Target: Mur ligase C-terminal domain-containing protein, from Bacteria.

Target sequence: MGRWQTIGNNPRIVCDTGHNEAGIAQILEQINSIPYKKLHIVFGVVDDKNIDSILTMLPKEATYYFCKASIPRALDEKILFEKAAKFNLNGNSFKNVELALESARQNAQKEDFIFVGGSTFVVADLLELGS

Starting binder sequence, the first baseline: SEEQLRVLQQNYADFLKDFEENKQILEAEAQRTGTPEGYDAVRRLHRAARLAIGFFALLFKQVLQ

Folding the sequences together gives this model.
């Protein structure tokens, strides 16, 4: 991403379209530069190729909300969750972005931080919720 | 920065590829079935794509400034 976009507060909610190793690395650098109590990550991907390298990079301390964007080729959220569990990423799976975000909001305190991403279509589904 | 721009350009290219692939799938399904639900799915994909394109336009503007 050039820059992530803040779409909510209390807790802070941000999104970004980064989905490959370079994009994810930039996102993680930005996350590490800000203070928060707990990190929540709403995450869905389109392509399961190279997903292992992305999952290896993701912070183990975060709580994950795996989801499927509303396109046919998005990776199934249960498959994504199962793959992520092999990398010690703790969380659950949700059928869509709305349900994942709602769960993250319910679990988060106002000092927490919620990141939404993993694919552009997750971001698009998120933006549609705010319209 | 040049690196931020390069990453953003690649993200946009990947989005366009994903959009086209999913569009072809949904258009074929709508054509095969002829159902309102099939055509609604195509319409929803185009709406999601318009939101994504608007988001990219904002990001490009920020990086180029």
């Amino acid at each position: 991403m050039g820059r992530w976009q803040t779409i909510g507060n209390n807790p802070r909610i941000v999104c970004d379209t980064g989905h490959n190793e370079a994009g994810i690395a930039q996102i993680l650098e930005q996350i590490n530069s800000i203070p928060y109590k707990k990190l929540h990550i709403v995450f869905g991907v389109v392509d399961d190729k190279n997903i292992d390298s992305i999952l290896t990079m993701l912070p183990k301390e975060a709580t994950y909300y795996f989801c499927k964007a509303s396109i046919p080729r998005a990776l199934d959220e249960k498959i994504l969750f199962e793959k992520a569990a092999k990398f010690n990423l703790n969380g659950n799976s949700f059928k869509n972005v709305e349900l994942a975000l709602e769960s993250a909001r319910q679990n988060a305190q106002k000092e927490d931080f919620i990141f939404v991403g993993g694919s552009t279509f997750v971001v698009a589904d998120l933006l549609e919720l705010g319209s | 920065s040049e690196e931020q721009l390069r990453v953003l350009q690649q993200n946009y290219a990947d989005f366009l590829k994903d959009f086209e692939e999913n569009k072809q799938i949904l258009e074929a399904e709508a054509q095969r079935t002829g159902t309102p639900e099939g055509y609604d799915a195509v319409r929803r994909l185009h709406r999601a794509a318009r939101l994504a394109i608007g988001f990219f336009a904002l990001l490009f503007k920020q990086v180029l400034q």

The structures here and the binding effects reported for them, plausible as they may be, are all computed; none has been measured.

Problem. The first mutant is I25V+L45Q. Binder I25, on helix 1, packs against target P72 and R73. Binder L45, on helix 2, only grazes target I71 and F121. One change trims a nonpolar side chain slightly; the other swaps a nonpolar side chain for a polar one. What happens to predicted binding?

Solution. The mutant is predicted to bind far worse, so the baseline keeps I25 and L45. The model finds no placement it trusts for this mutant, which leaves no new contacts to read. A likely factor is the loss of nonpolar character, small at 25 and larger at 45, but the pair cannot be separated.

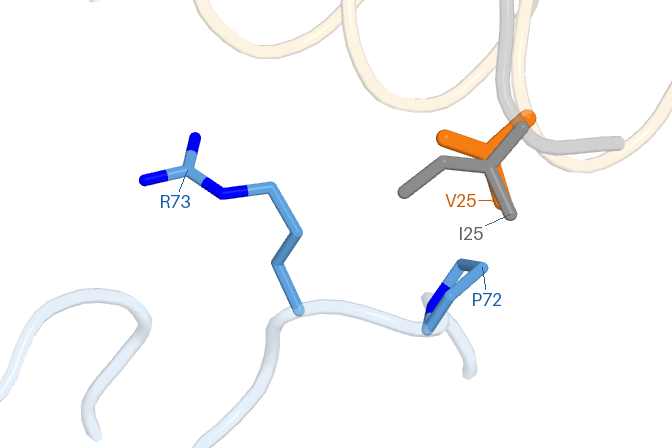
Close-up of I25V, with the old side chain in gray, the new one in orange and target residues P72 and R73 in blue. The close-ups each come from a single predicted structure, whose polar contacts are dashed; the text goes by what most predictions agree on, which may be fewer bonds.

Problem. Take Q4R+I25A. Binder Q4, near the start of helix 1, lies at the edge of target M1, G2, R3 and Q26 with little real contact. I25 again packs on target P72 and R73. The mutant adds a positive charge at one end of the helix and removes most of a side chain further along. Does the baseline gain or suffer?

Solution. Binding is predicted to weaken greatly, and neither change is kept. R4 now packs on target R3, but the two carry the same charge. A25 still meets R73 and no longer reaches P72. Repulsion at 4 and lost nonpolar surface at 25 probably both count against the mutant, in unknown shares.

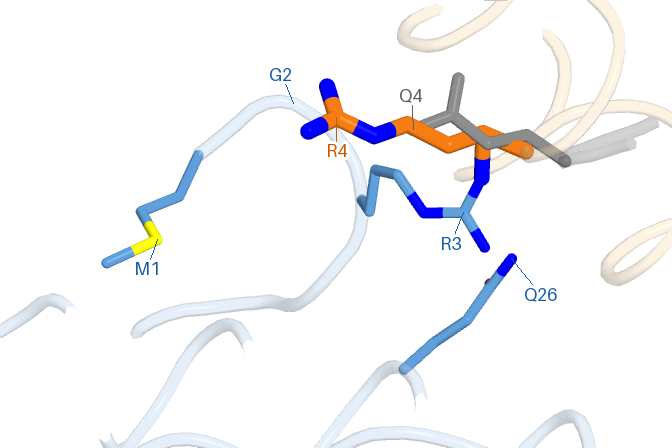
Close-up of Q4R, showing target residues M1, G2, R3 and Q26.

Problem. A48K is a single change on helix 2. Binder A48 is small and just brushes target A124. Lysine is long and positively charged, and target D125 and E128 are nearby. What should the longer side chain do?

Solution. A48K is predicted to strengthen binding, and K48 joins the baseline. The new side chain hydrogen-bonds to target S70 and packs on S70 and D125. The likely reason is reach combined with charge: lysine extends to residues that alanine cannot touch, in a neighborhood with acidic groups.

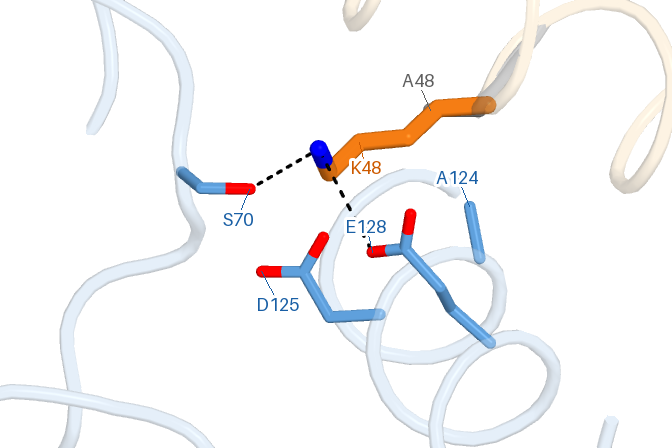
Close-up of A48K, showing target residues S70, A124, D125 and E128.

Problem. E3Q removes a negative charge near the start of helix 1 while keeping nearly the same size. Binder E3 has only a marginal contact with target Q26. How much does that charge matter?

Solution. Very little, it seems: predicted binding is about the same, and the baseline keeps E3. Q3 has the same marginal contact with Q26 that E3 had. A side chain that hardly meets the target probably has little to lose or gain from a change in charge.

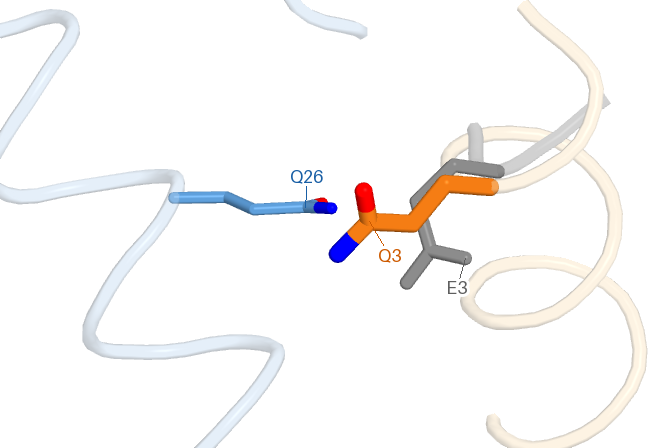
Close-up of E3Q, showing target residue Q26.

Problem. F56A+L59S cuts down two nonpolar side chains on helix 2. Binder F56 packs on target T17 and T120, and binder L59 packs on target Q5. Serine can form hydrogen bonds that leucine cannot. Could that make up for the lost bulk?

Solution. The prediction says no: this mutant is expected to bind far worse, and F56 and L59 stay. S59 does hydrogen-bond to the backbone of target R3, and binder N11 picks up a hydrogen bond to H19 and packing on T17. A56, however, touches only M1. The new polar contacts probably don't repay the nonpolar surface given up, though the test doesn't say which position costs more.

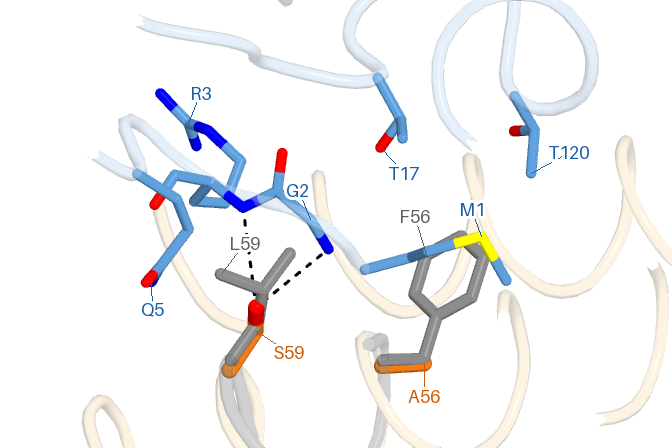
Close-up of L59S and F56A, showing target residues M1, G2, R3, Q5, T17 and T120.

Problem. L51W puts a large aromatic side chain on helix 2. In the baseline, binder L51 packs on target E128. Does a bigger surface here mean a better fit?

Solution. L51W is predicted to diminish binding severely, so L51 remains. Yet the contacts increase: W51 packs on target L127, E128 and S131, while K48 adds packing on I71, F121 and A124. The contacts alone don't explain the result. Tryptophan's size may force a costly adjustment, but that is only a guess. More contacts do not guarantee a better prediction.

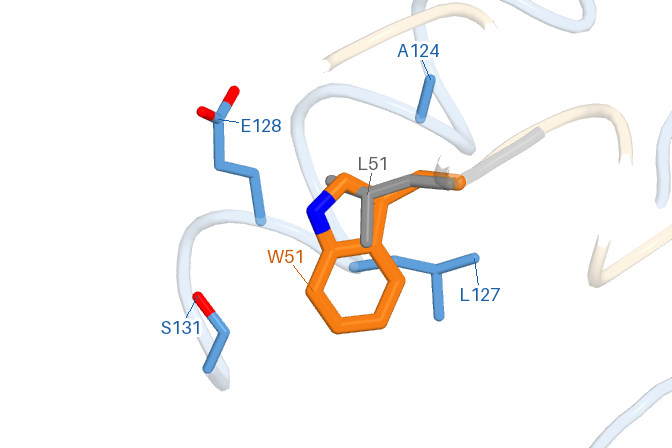
Close-up of L51W, showing target residues A124, L127, E128 and S131.

Problem. L59I+Q62R returns to the end of helix 2. Binder L59 packs on target Q5, and binder Q62 hydrogen-bonds to the same residue. Isoleucine keeps the nonpolar character at 59, while arginine brings length and positive charge to 62. Which way does the prediction move?

Solution. The pair is predicted to boost binding, and both changes enter the baseline. I59 packs on target R3, and R62 hydrogen-bonds to the backbone of W4. Elsewhere, V7 gains packing on A22, and N11 trades its packing on H19 for hydrogen bonds to R3 and the backbone of T17. Arginine's longer reach may help, but the two changes arrive together and neither can claim the gain.

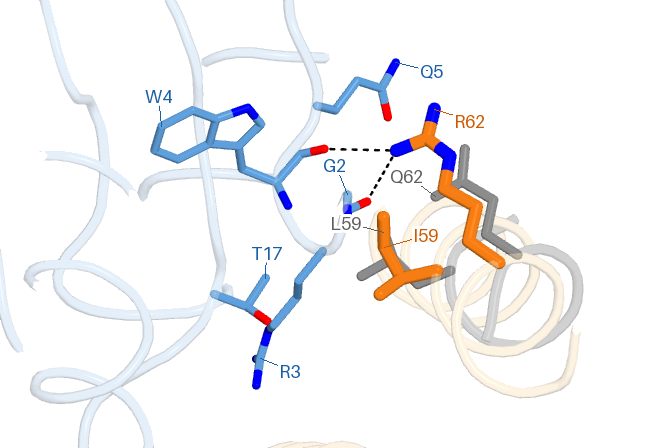
Close-up of Q62R and L59I, showing target residues G2, R3, W4, Q5 and T17.

Problem. D18Y+F56V changes one residue on each helix. Binder D18 packs on target V46 but lies close to target D47, which has the same charge. Binder F56 packs on target T17 and T120. The mutant removes the like-charge neighbor and adds an aromatic ring at 18, while 56 loses its ring. Is the trade worthwhile?

Solution. It is predicted to weaken binding by a wide margin, and the baseline keeps D18 and F56. No trustworthy pose emerges, so the new contacts are unknown. Losing the aromatic bulk of F56 is one plausible cause and the large Y18 another; the contacts cannot decide between them.

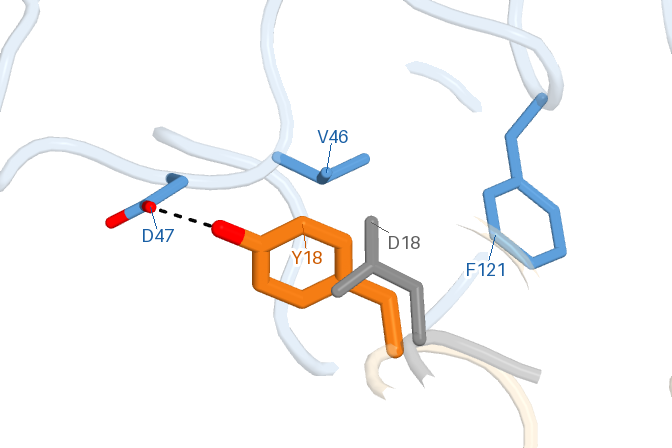
Close-up of D18Y, showing target residues V46, D47 and F121.

Problem. V7I adds a single carbon to a nonpolar side chain on helix 1. Binder V7 packs on target A22 and Q26. Does the extra carbon find anything useful?

Solution. Apparently not: binding is predicted to stay about level, and V7 is retained. I7 packs on the same two residues, A22 and Q26. R62 also gains a hydrogen bond to target Q5, with no visible benefit. The two side chains are so alike that similar behavior is unsurprising.

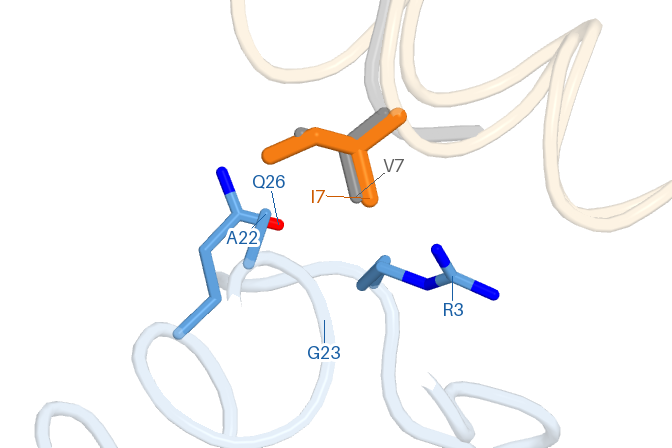
Close-up of V7I, showing target residues R3, A22, G23 and Q26.

Problem. Q4V places a compact nonpolar side chain near the start of helix 1. In the baseline, binder Q4 has only slight contact with target Q26. What does the exchange of polar for nonpolar do?

Solution. Q4V is predicted to bind better than the baseline, and V4 is carried forward. It packs on target R3, and R62 gains a hydrogen bond to Q5. A likely reason is that valine can rest against the carbon part of the arginine side chain without bringing a second positive charge, as R4 did.

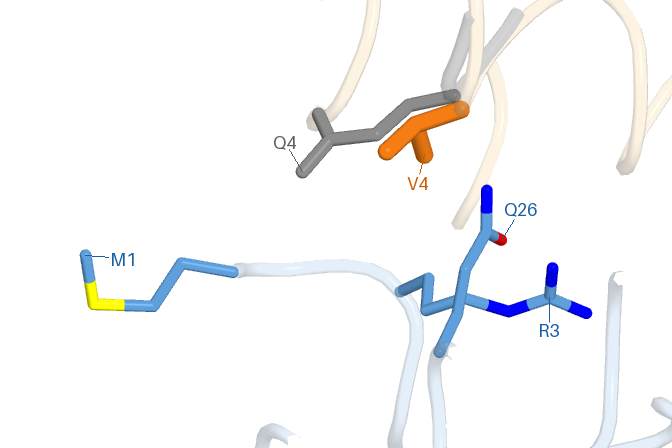
Close-up of Q4V, showing target residues M1, R3 and Q26.

Problem. E3D+F15L acts on helix 1. Binder E3 has a marginal contact with target Q26, and binder F15 packs on target T120 and F121. Aspartate keeps the charge on a shorter side chain; leucine stays nonpolar but has no ring. Is that close enough?

Solution. Not by this prediction, which has the mutant binding far worse; E3 and F15 stay. L15 still packs on T120 and F121, and the binder's backbone at D3 hydrogen-bonds to Q26. L45 and K48 gain packing on F121, but N11 gives up its contacts with T17 and packs on H19. Loss of the aromatic ring is a reasonable suspect, though E3D came with it.

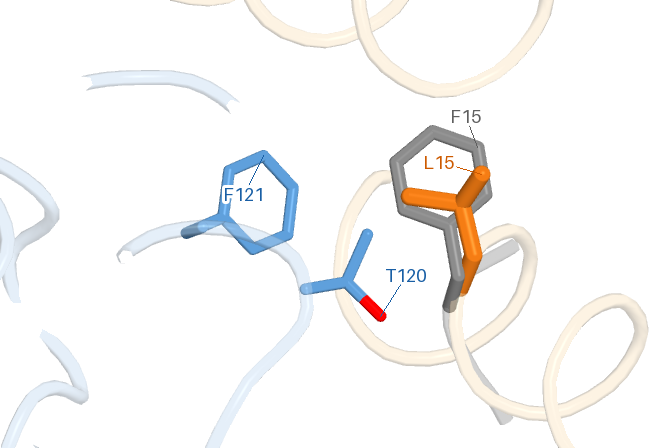
Close-up of F15L, showing target residues T120 and F121.

Problem. F15L+L26F has one change that removes a ring and another that adds one, both on helix 1. Binder F15 packs on target T120 and F121, and binder L26 packs on target P72. Can the ring simply move?

Solution. The mutant is predicted to bind far worse, leaving the baseline as it was. Its placement on the target is too uncertain for contacts to be read. F15L now appears in two poor mutants, which fits a preference for phenylalanine at 15, but each time it had a partner. The larger F26 could equally be at fault.

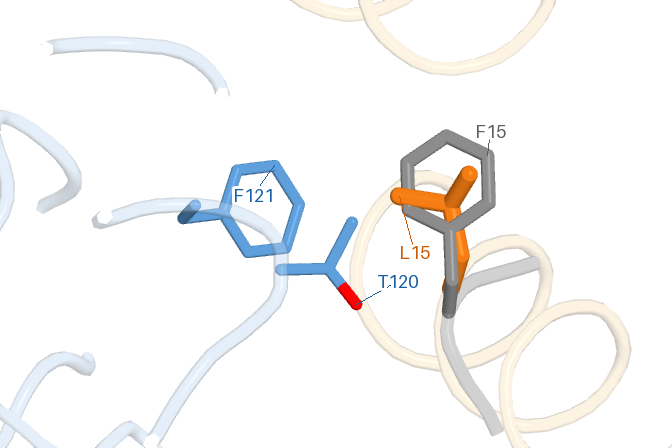
Close-up of F15L, here made together with L26F, showing target residues T120 and F121.

Problem. L51E+F55Q makes two nonpolar positions on helix 2 polar. Binder L51 packs on target L127 and E128. Binder F55 packs on target Q5, C15, T17, V123 and L127. What does this part of the target make of polar side chains?

Solution. The pair is predicted to diminish binding drastically, and L51 and F55 are kept. Again the model offers no reliable pose. Polar groups probably suit the nonpolar surface of V123 and L127 poorly, and E51 would also set a negative charge near target E128. The separate costs are unknown.

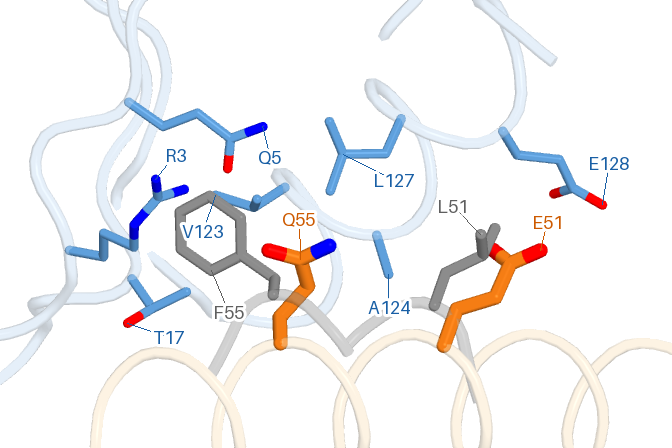
Close-up of F55Q and L51E, showing target residues R3, Q5, T17, V123, A124, L127 and E128.

Problem. N11Q lengthens a side chain on helix 1 without changing its chemistry. Binder N11 hydrogen-bonds to target R3 and T17 and to the backbone of T17 and G18, and it also packs on T17. Will the same amide group work from one carbon further out?

Solution. Less well: N11Q is predicted to weaken binding, and N11 stays. Q11 keeps its hydrogen bonds to R3, T17 and the backbone of T17, but loses the one to the backbone of G18 and packs on H19 instead of T17. Packing by K48, L51 and F56 also thins out. The extra length probably disturbs a close fit.

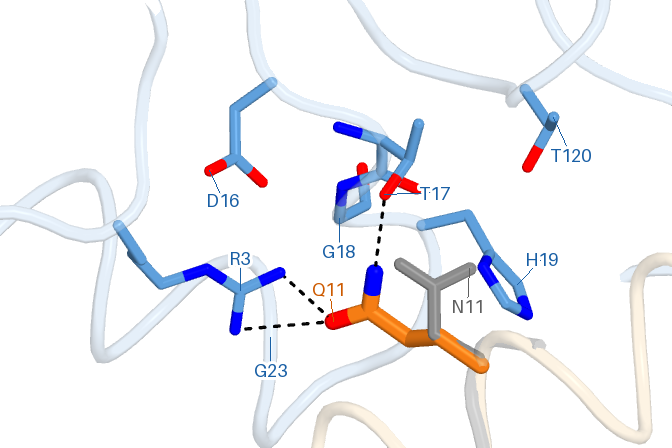
Close-up of N11Q, showing target residues R3, D16, T17, G18, H19, G23 and T120.

Problem. L26K puts a positive charge on helix 1, where binder L26 packs on target P72. Lysine served well at 48. Does it serve here?

Solution. L26K is predicted to bind far worse, so L26 remains. No dependable pose is available. The likely reason is the setting: P72 is nonpolar and offers a charged group no partner, whereas K48 has acidic residues nearby.

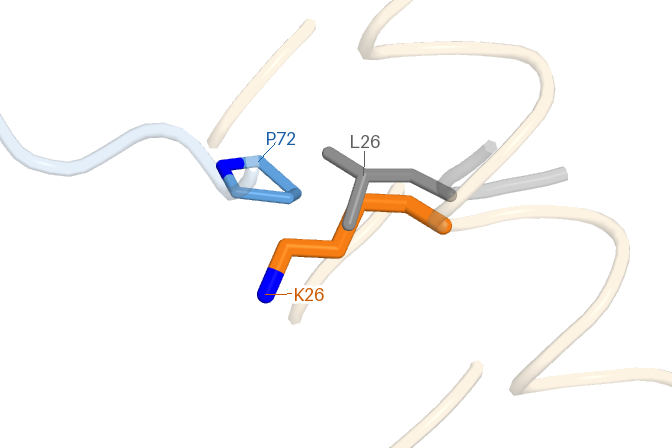
Close-up of L26K, showing target residue P72.

Problem. D14Q+N22Q alters two polar residues on helix 1. Binder D14 hydrogen-bonds to target H19 and packs on it. Binder N22 packs on target I71, P72 and R73 and hydrogen-bonds to the backbone of R73. Glutamine is polar too. Is polarity enough?

Solution. Seemingly not, since binding is predicted to weaken greatly; D14 and N22 are kept. Q22 retains every contact N22 had. Q14 still packs on H19 but loses the hydrogen bond, and N11 shifts from R3 and T17 toward H19. The loss of D14's charge and hydrogen bond is the more visible difference, but the changes were not tested apart.

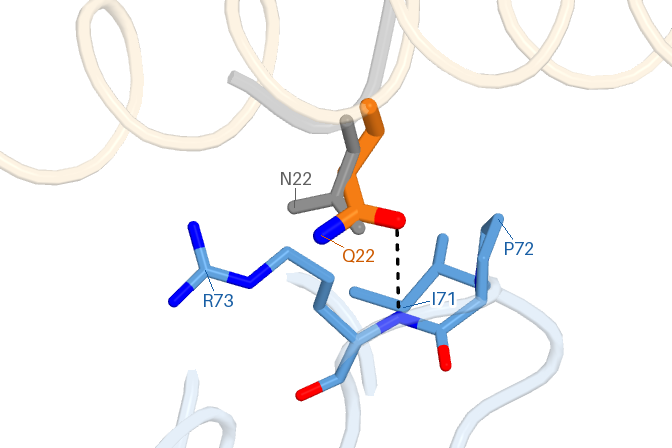
Close-up of N22Q, showing target residues I71, P72 and R73.

The best design is therefore the last baseline, which carries Q4V+A48K+L59I+Q62R and is predicted to bind far better than the starting binder.

Final binder sequence: SEEVLRVLQQNYADFLKDFEENKQILEAEAQRTGTPEGYDAVRRLHRKARLAIGFFALIFKRVLQ

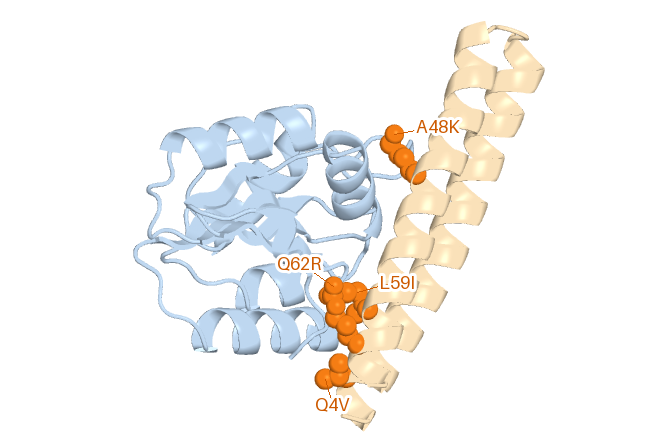
The whole final complex, with the target in pale blue, the binder in pale orange and the side chains that differ from the start as orange spheres.

What does this target want from a binder? The predictions favor a nonpolar core with polar contacts placed around it. On helix 2, F55 and F56 fill the area around target T17, T120, V123 and L127. Shrinking F56 or making F55 polar appears only in poor mutants, always with a partner. L51 is best left as leucine: tryptophan alone is predicted to be much worse. On helix 1, F15 seems to need its ring, and I25 its full size, though both were tested only in pairs. L26 should stay nonpolar against P72, as the lysine test shows on its own.

Near target R3, a small nonpolar residue at 4 is favored, while arginine there is doubtful. Isoleucine at 59 and arginine at 62 work as a pair. Lysine at 48 suits the surroundings of S70, D125 and E128. N11 should keep its exact length, and D14 probably its charge. Positions 3 and 7 tolerate the mild changes E3Q and V7I. Above all, avoid placing charge against nonpolar surface, and do not judge a change by its number of contacts alone.